# Mutating a minibinder against a HAD family hydrolase

Our target was a HAD family hydrolase from Chloroflexota.

Target sequence: MNIYFDVDYTLIAMDGTLRPHTKETFSRLIDDGHKIYIWSGVGDRSTDIDRLKLSKYVSGVFVKPLTDFEVGLTRFEVDPIPDFVVDDHREIVEHFGGIHIEPLYFRSSNDEQMKSLYEAVFEFSECGKSAHRGFKKKPEKGLDF

Starting minibinder: QLLELKEQVRREGVPFVRQIRRDGGVSGAEFRAYMRAVKADLDALVAANPEYKVQAAYIYRKIKAPIEHVARQQ

Predicted complex (target, then binder):
Amino acid sequence: MNIYFDVDYTLIAMDGTLRPHTKETFSRLIDDGHKIYIWSGVGDRSTDIDRLKLSKYVSGVFVKPLTDFEVGLTRFEVDPIPDFVVDDHREIVEHFGGIHIEPLYFRSSNDEQMKSLYEAVFEFSECGKSAHRGFKKKPEKGLDF
Amino acid sequence: QLLELKEQVRREGVPFVRQIRRDGGVSGAEFRAYMRAVKADLDALVAANPEYKVQAAYIYRKIKAPIEHVARQQ
């Protein structure tokens, strides 16, 4: 699957600290045959990806659409189309399908959300659904055209 | 431009949030004054670049969320 991760409060806290278990989780997802993409509504986050030593896991970095998601994919040249979205904002997760992750506002060594995300992706890839509290199934038709 | 503004606000906001956490709170006046300053900077960006209106609103919410979260725990 092509899995898209938001940056702020999904992968990093307010102070820029990387969420616990992110690199391990990215490695496991890649080992399972998934591709990882980064996107952000505030712009191109390539500098943050480099700073966090994540570049080797990431297949692409994009600007995230905040409204009119399908038009936004074209406008921001997002390719490939997201199969699964991980984000602390419900609306984009509901649109594409994926996990509404609990936001990480402040650094926390006890945060286990990236580990539970891995399990949710595994469940979804096996049976098309997950018991994760944040799981949102993509609507059968996606967007109206 | 937009990422530069977001980084400027992050640099100014992190010390403020750390102060709230150390001192067990911030006055509603201090929180409102900070959020007014943030909004003024974002409004100036939008005035010069109207295409950023949606993104500026998004950034405003991203700045407000952690501060509001800490304030509620007070």

Nothing here was measured experimentally: the structures and the effects on binding are all computational predictions.

## H69F

We began in the binder's third helix, where His69 rested against the target's Tyr105. Carrying H69F, the binder was unchanged in predicted binding, so the starting design remained the current lead. The phenylalanine kept that contact and also reached the target's Phe106, but the extra aromatic contact apparently added little.

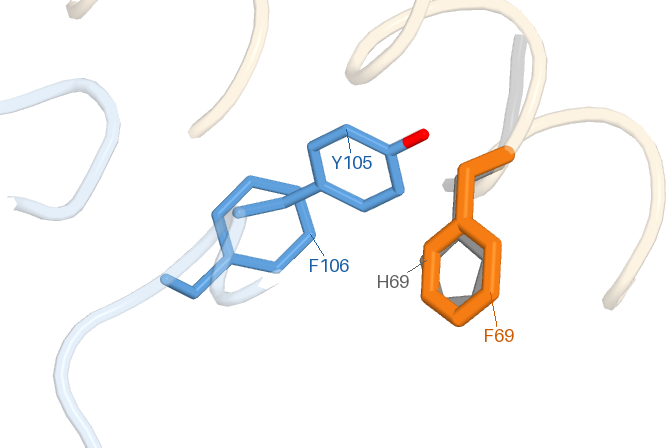
H69F beside the target's Tyr105 and Phe106, with the old side chain in gray, the new one in orange and target residues in blue. Dashes in these pictures mark polar contacts in a single prediction; a bond that most other predictions lack is treated as absent in the text.

## K62W

On the same helix, Lys62 formed salt bridges with the target's Asp6 and Asp88, along with hydrogen bonds to Tyr9, His89 and the backbone of Asp8. With K62W in place, predicted binding stayed about level, and the lysine was retained. Tryptophan gave up the salt bridges, but lay against the target's Asp8 and Tyr9 and gained a hydrogen bond to Tyr9. Those contacts may have compensated for the lost charge pairing.

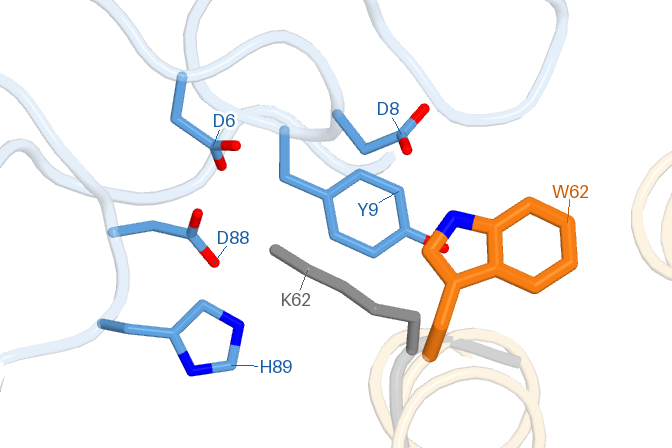
K62W with the target's Asp6, Asp8, Tyr9, Asp88 and His89.

## P66A

The binder's Pro66 nestled among the target's Tyr9, Met14, Tyr105 and Phe106. Against the current lead, P66A was computed to be roughly equivalent, and it was not kept. Alanine touched only Tyr105 of that group, and the binder's Lys62 lost its salt bridge to the target's Asp6. New contacts from the binder's first helix perhaps offset these losses.

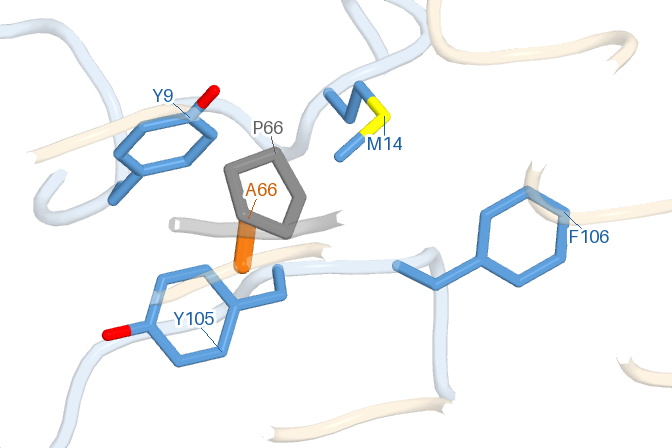
P66A among the target's Tyr9, Met14, Tyr105 and Phe106.

## Y58F/P66M/H69F

This mutant changed three residues of the third helix. Tyr58 lay against the target's Gly41, Val42 and Leu66 and hydrogen-bonded to Lys64, while the binder's Pro66 and His69 met the patch around the target's Tyr105. The combination was predicted to destabilize the complex and was dropped. No reliable bound arrangement emerged, so we had no new contacts to inspect. Since H69F alone had been neutral, suspicion fell on the other mutations or on their combined effect.

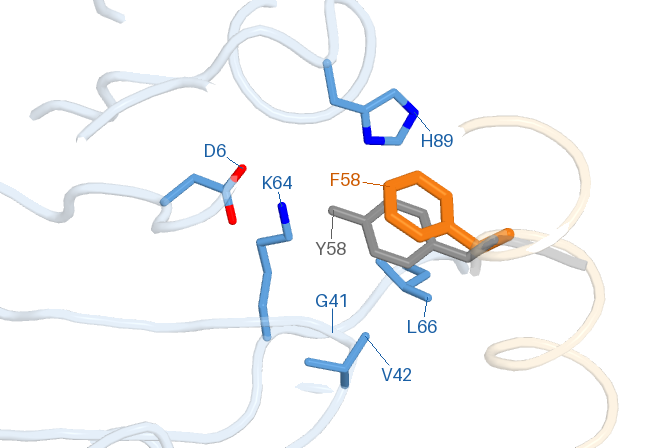
Y58F from the triple mutant, with target residues including Gly41, Val42, Lys64 and Leu66.

## V17D

Over in the binder's first helix, Val17 touched the target's Met14 and Phe106. The binder carrying V17D was essentially unchanged in modelled binding, and the current lead stood. Aspartate still met Phe106, but lost Met14 and sat near the target's similarly charged Asp15. The binder's Ile20 now reached Phe106 too, which may have balanced the cost.

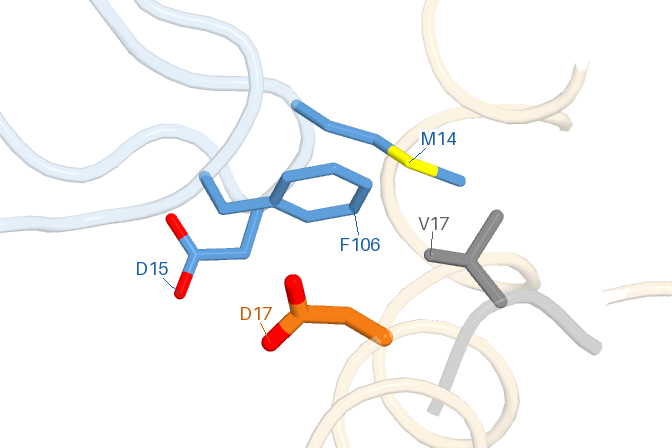
V17D near the target's Met14, Asp15 and Phe106.

## A65P

Ala65, in the binder's third helix, leaned on the target's Tyr105. With A65P in place, predicted binding fell, so alanine stayed. The mutant could not be placed on the target with confidence. Proline lacks the backbone hydrogen used in helical hydrogen bonding, and putting one directly before the binder's Pro66 plausibly distorted the helix.

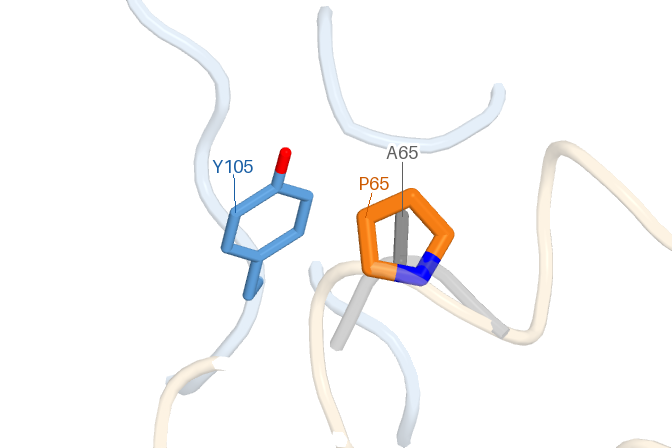
A65P beside the target's Tyr105.

## K6Y

Lys6, in the binder's first helix, made a salt bridge with the target's Asp8, touched Val42 and lay near the positively charged Arg45. Compared with the current lead, K6Y was predicted to bind more strongly, and it took over as the lead.

Tyrosine hydrogen-bonded to the target's Asp8 and rested against both Asp8 and Val42. The binder's Arg10 also gained a hydrogen bond to the backbone of the target's Met14, although it came near Arg45. Tyrosine probably suited this spot because it offered a hydroxyl to the acid and a ring to the valine, with no positive charge of its own.

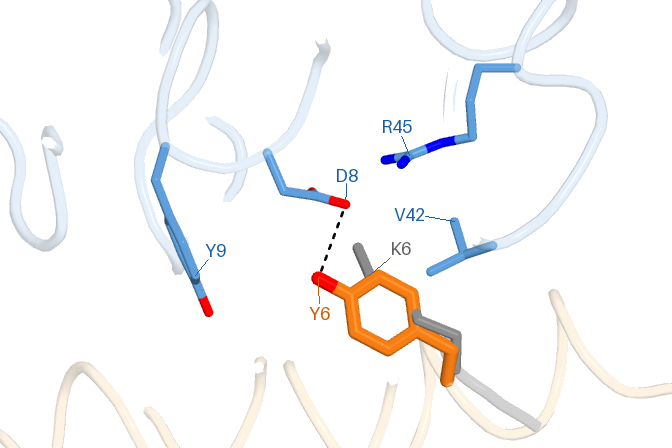
K6Y with the target's Asp8, Tyr9, Val42 and Arg45.

## Q55F

In the new lead, Gln55 of the third helix hydrogen-bonded to the backbone of the target's Gly41. The computed outcome of Q55F was a less stable complex, and the mutation was discarded. Phenylalanine reached the target's Leu66 and Phe76 instead. Its side chain cannot make that hydrogen bond, and the hydrophobic contacts seemingly did not repay the loss.

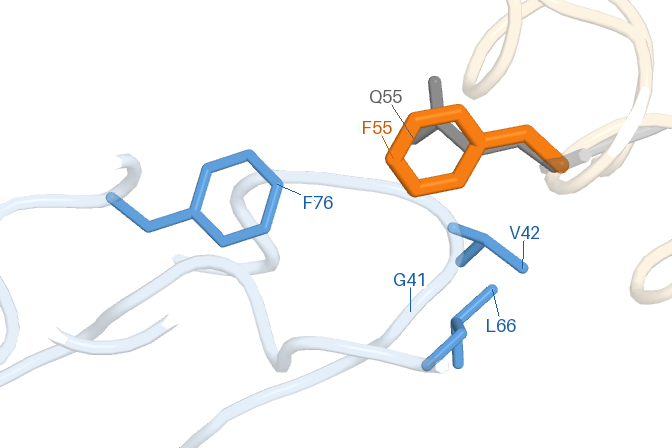
Q55F with the target's Gly41, Val42, Leu66 and Phe76.

## A65D

We came back to the binder's Ala65, still against the target's Tyr105. Carrying A65D, the binder was expected to bind about as well as the current lead, which stayed in place. Aspartate made the same contact. That suggested the earlier trouble here had come from proline's effect on the backbone, rather than from any strict need for alanine.

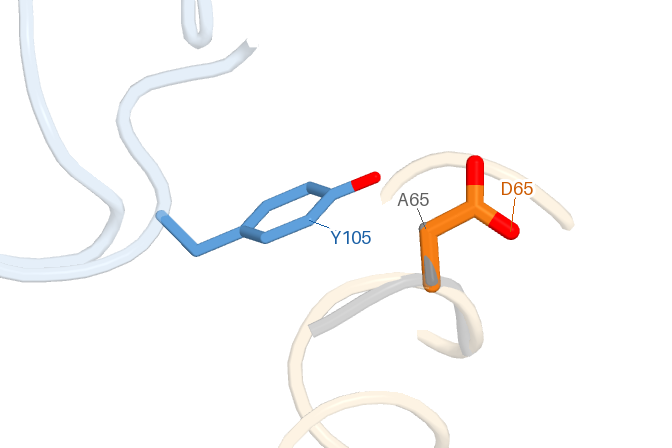
A65D beside the target's Tyr105.

## Y6H/Y58H/A65D

Here A65D was joined by two histidine substitutions. The binder's Tyr6 had engaged the target's Asp8 and Val42, and the binder's Tyr58 had engaged the target's Gly41, Val42, Lys64 and Leu66. With all three mutations in place, modelled binding fell, and none was carried forward.

His6 lost the target's Asp8, His58 lost the target's Val42 and Lys64, and Asp65 still touched the target's Tyr105. Because A65D alone had been neutral, the shorter reach of the histidines was the likely cause, though we could not separate their effects.

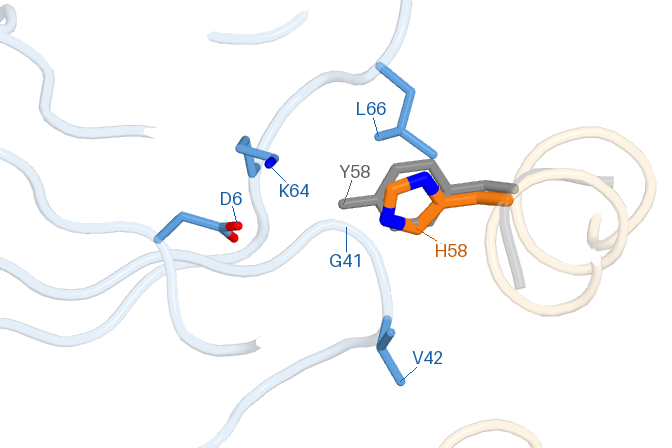
Y58H from the triple mutant, with the target's Asp6, Gly41, Val42, Lys64 and Leu66.

## V17I

Next, the binder's Val17, lying against the target's Met14 and Phe106, grew by one carbon. V17I versus the current lead came out equivalent in predicted binding, so valine remained. Isoleucine had the same partners, and its extra bulk apparently found nothing more to grip.

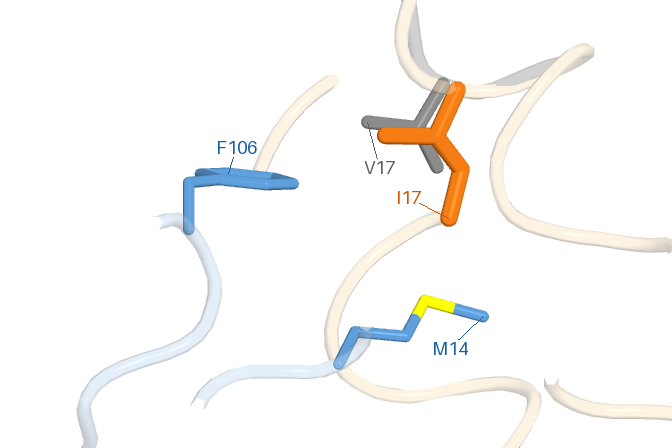
V17I with the target's Met14 and Phe106.

## Y58F

This mutation, now on its own, removed the hydroxyl from the binder's Tyr58, a hydrogen-bond partner of the target's Lys64. Y58F left the predicted stability of the complex about unchanged and was not adopted. The hydrogen bond disappeared, while the ring still covered the target's Gly41, Val42 and Leu66. The ring therefore seemed to matter more than the hydroxyl, and P66M became the likeliest culprit in Y58F/P66M/H69F.

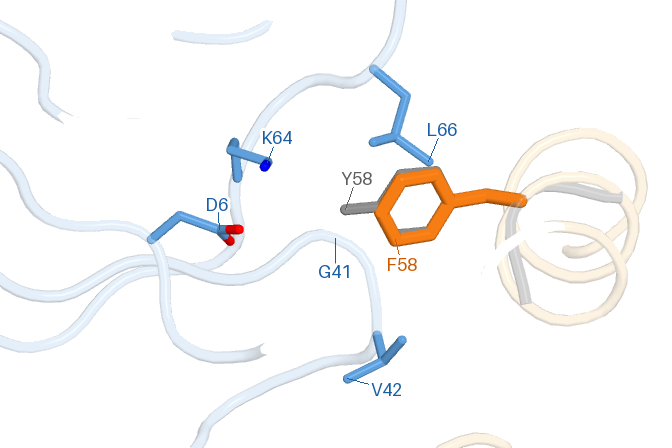
Y58F with the target's Asp6, Gly41, Val42, Lys64 and Leu66.

## Y34H

Tyr34 sat in the binder's second helix and made no lasting contact with the target. Carrying Y34H, the binder was improved in predicted binding, and the mutation joined K6Y in the current lead. Histidine made no lasting contact either, so the contacts did not explain the gain. An effect on the binder's own fold was one possibility.

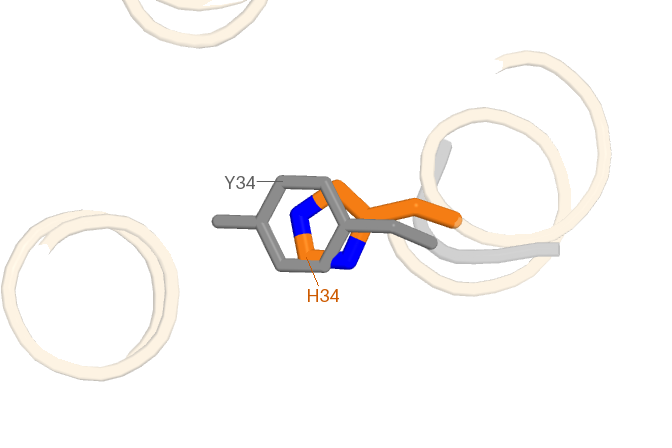
Y34H, with no target residue close enough to be drawn.

## P66L

We returned to the binder's Pro66, surrounded by the target's Tyr9, Met14, Tyr105 and Phe106. With P66L in place, predicted binding fell sharply, and proline was kept.

Leucine held on to Met14 and Tyr105 but lost Tyr9 and Phe106. Nearby, the binder's Lys62 lost its hydrogen bonds with the target's Asp8 and Tyr9, and the binder's Ala65 left the target's Tyr105. Given that alanine had been tolerated at position 66, the larger leucine probably pushed this stretch of helix out of position.

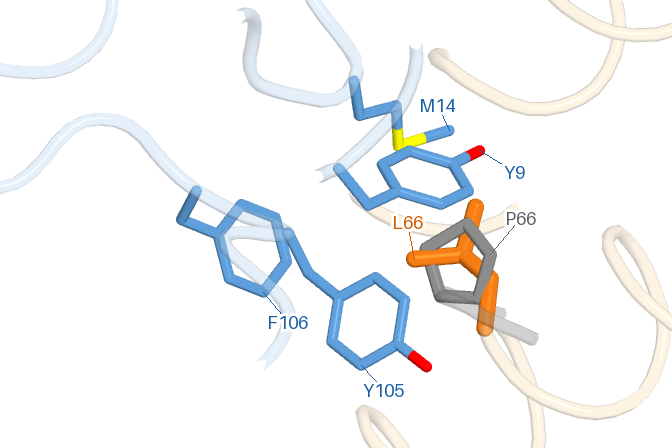
P66L among the target's Tyr9, Met14, Tyr105 and Phe106.

## R21W

Arg21, in the binder's first helix, lay against the target's Phe106. Relative to the current lead, R21W was modelled as weaker and was set aside. You might have expected the aromatic rings to stack, yet tryptophan made no persistent contact with the target. The flexible arginine could presumably settle where the rigid indole could not.

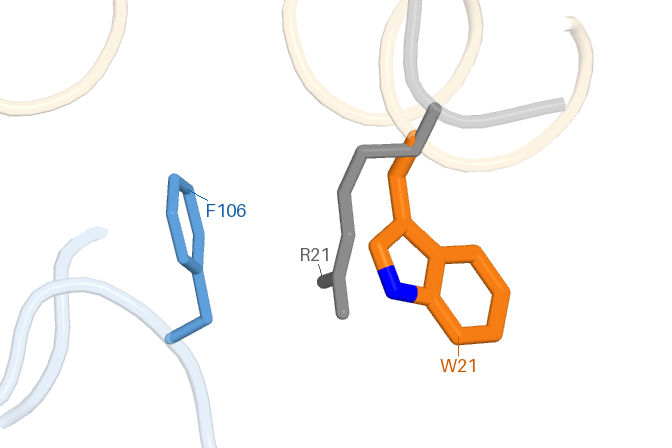
R21W near the target's Phe106.

## L3F/R21H/K62A

In the binder's first helix, Leu3 only grazed the target's Val42, Asp44 and Arg45, and Arg21 met the target's Phe106. In the third, Lys62 paired with the target's Asp6 and Asp88 and contacted Asp8, Tyr9 and His89. Together, the mutations destabilized the computed complex, so the current lead stood.

Phe3 settled against the target's Val42 and Arg45, and His21 still touched the target's Phe106. Ala62, however, kept only its backbone hydrogen bond to the target's Tyr9. Losing the salt bridges without tryptophan's compensating contacts was a plausible cause, but K62A was never tested alone.

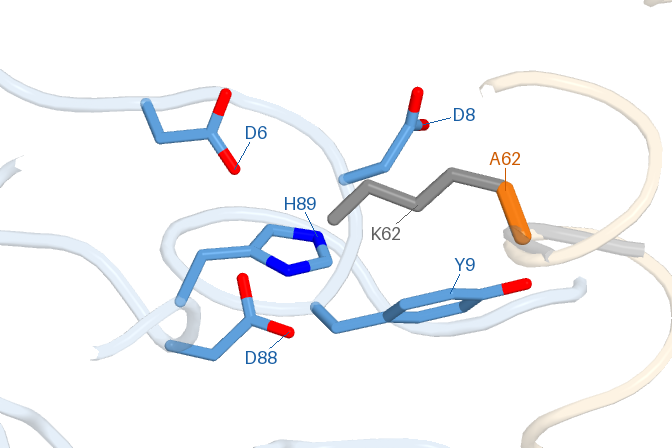
K62A from the triple mutant, with the target's Asp6, Asp8, Tyr9, Asp88 and His89.

## A71V

Ala71, near the end of the binder's third helix, had no regular partner on the target. The binder carrying A71V showed improved predicted binding, and the current lead became K6Y/Y34H/A71V. Valine had no such partner either, so the interface contacts offered no explanation.

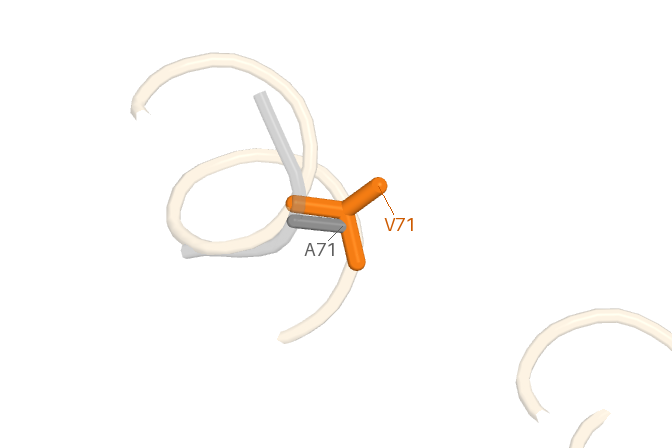
A71V, with no target residue near enough to be shown.

## R11Q/P15A/G28P

This mutant altered Arg11 and Pro15 in the binder's first helix and Gly28 in its second, none of which consistently touched the target. With R11Q/P15A/G28P in place, predicted binding rose, and all three mutations entered the current lead.

The new residues also stayed off the interface. Elsewhere, the binder's His69 gained contact with the target's Phe106, and its Val17 lost the target's Met14. Removing a proline from within a helix, or replacing a flexible glycine, might have steadied the fold, but no single mutation could be credited.

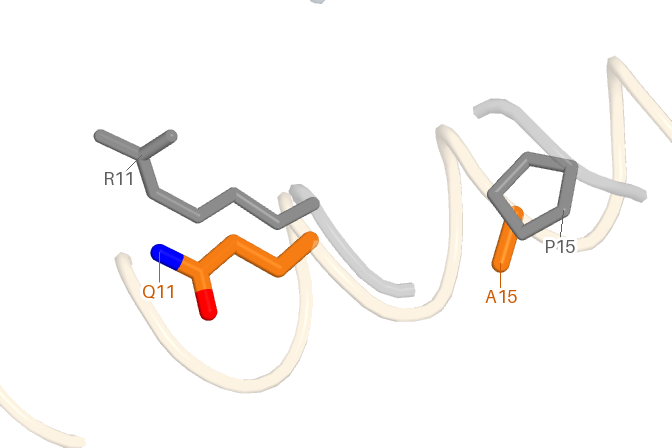
R11Q and P15A, with no target residue close enough to be drawn.

## P66Y

The binder's Pro66, still among the target's Tyr9, Met14, Tyr105 and Phe106, was now exchanged for an aromatic residue. Against the current lead, P66Y was predicted to be far weaker, and it was rejected. Tyrosine kept all those partners except Tyr9, but the binder's Lys62 lost its salt bridges to the target's Asp6 and Asp88 and its hydrogen bond to the Asp8 backbone. As with leucine, bulk here appeared to disturb the neighbouring turn of helix.

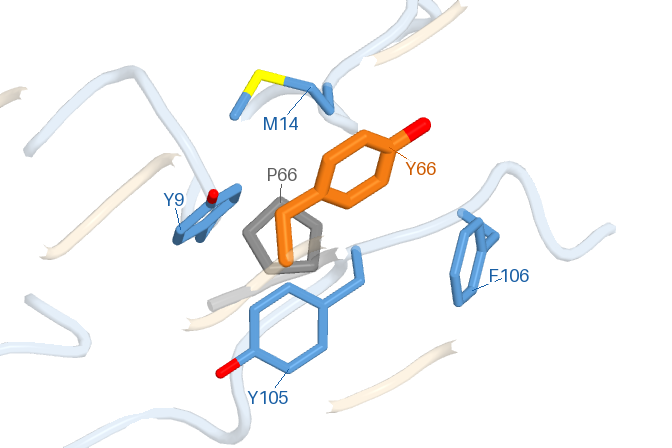
P66Y among the target's Tyr9, Met14, Tyr105 and Phe106.

## K6Y/R11Q/P15A/G28P/Y34H/A71V

The best design carried these six mutations. It was predicted to bind far better than the starting design, and its interface was modelled with confidence.

Final sequence: QLLELYEQVRQEGVAFVRQIRRDGGVSPAEFRAHMRAVKADLDALVAANPEYKVQAAYIYRKIKAPIEHVVRQQ

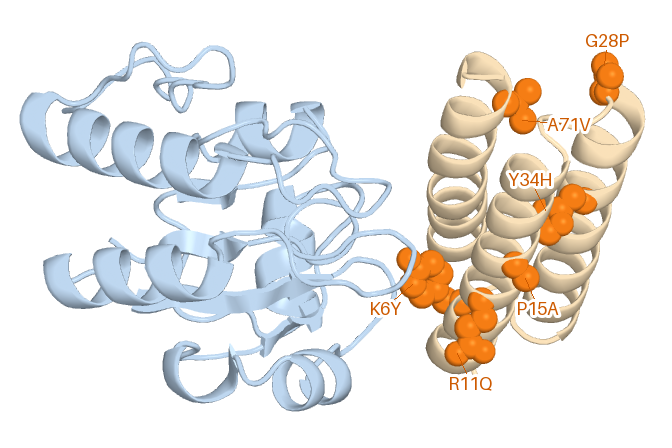
The whole final complex, with the target in pale blue, the binder in pale orange and the side chains that differ from the start as orange spheres.

So what did this target want from a binder? The predictions favored an interface built on the first and third helices. At binder position 6, they preferred tyrosine to lysine against the target's Asp8 and Val42. At position 58, either tyrosine or phenylalanine covered the target's Gly41, Val42 and Leu66, flanked by the binder's Val54 and Ile59. At position 62, lysine paired with the target's Asp6 and Asp88, although tryptophan did about as well through other contacts.

The hydrophobic patch of the target's Tyr9, Met14, Tyr105 and Phe106 favored a compact residue at binder position 66, either proline or, in the starting design, alanine. The binder's Val17, Arg21, Ala65, His69 and Val70 lined this patch, and positions 17, 65 and 69 accepted some substitutions without gain.

The predictions argued most strongly against bulk at position 66. They also disfavored proline at 65, tryptophan at 21 and phenylalanine at 55, as well as the combinations that put histidines at 6 and 58 or alanine at 62. Apart from K6Y, every predicted gain came from residues outside the interface, so the results favored preserving these contacts while varying the scaffold that held them.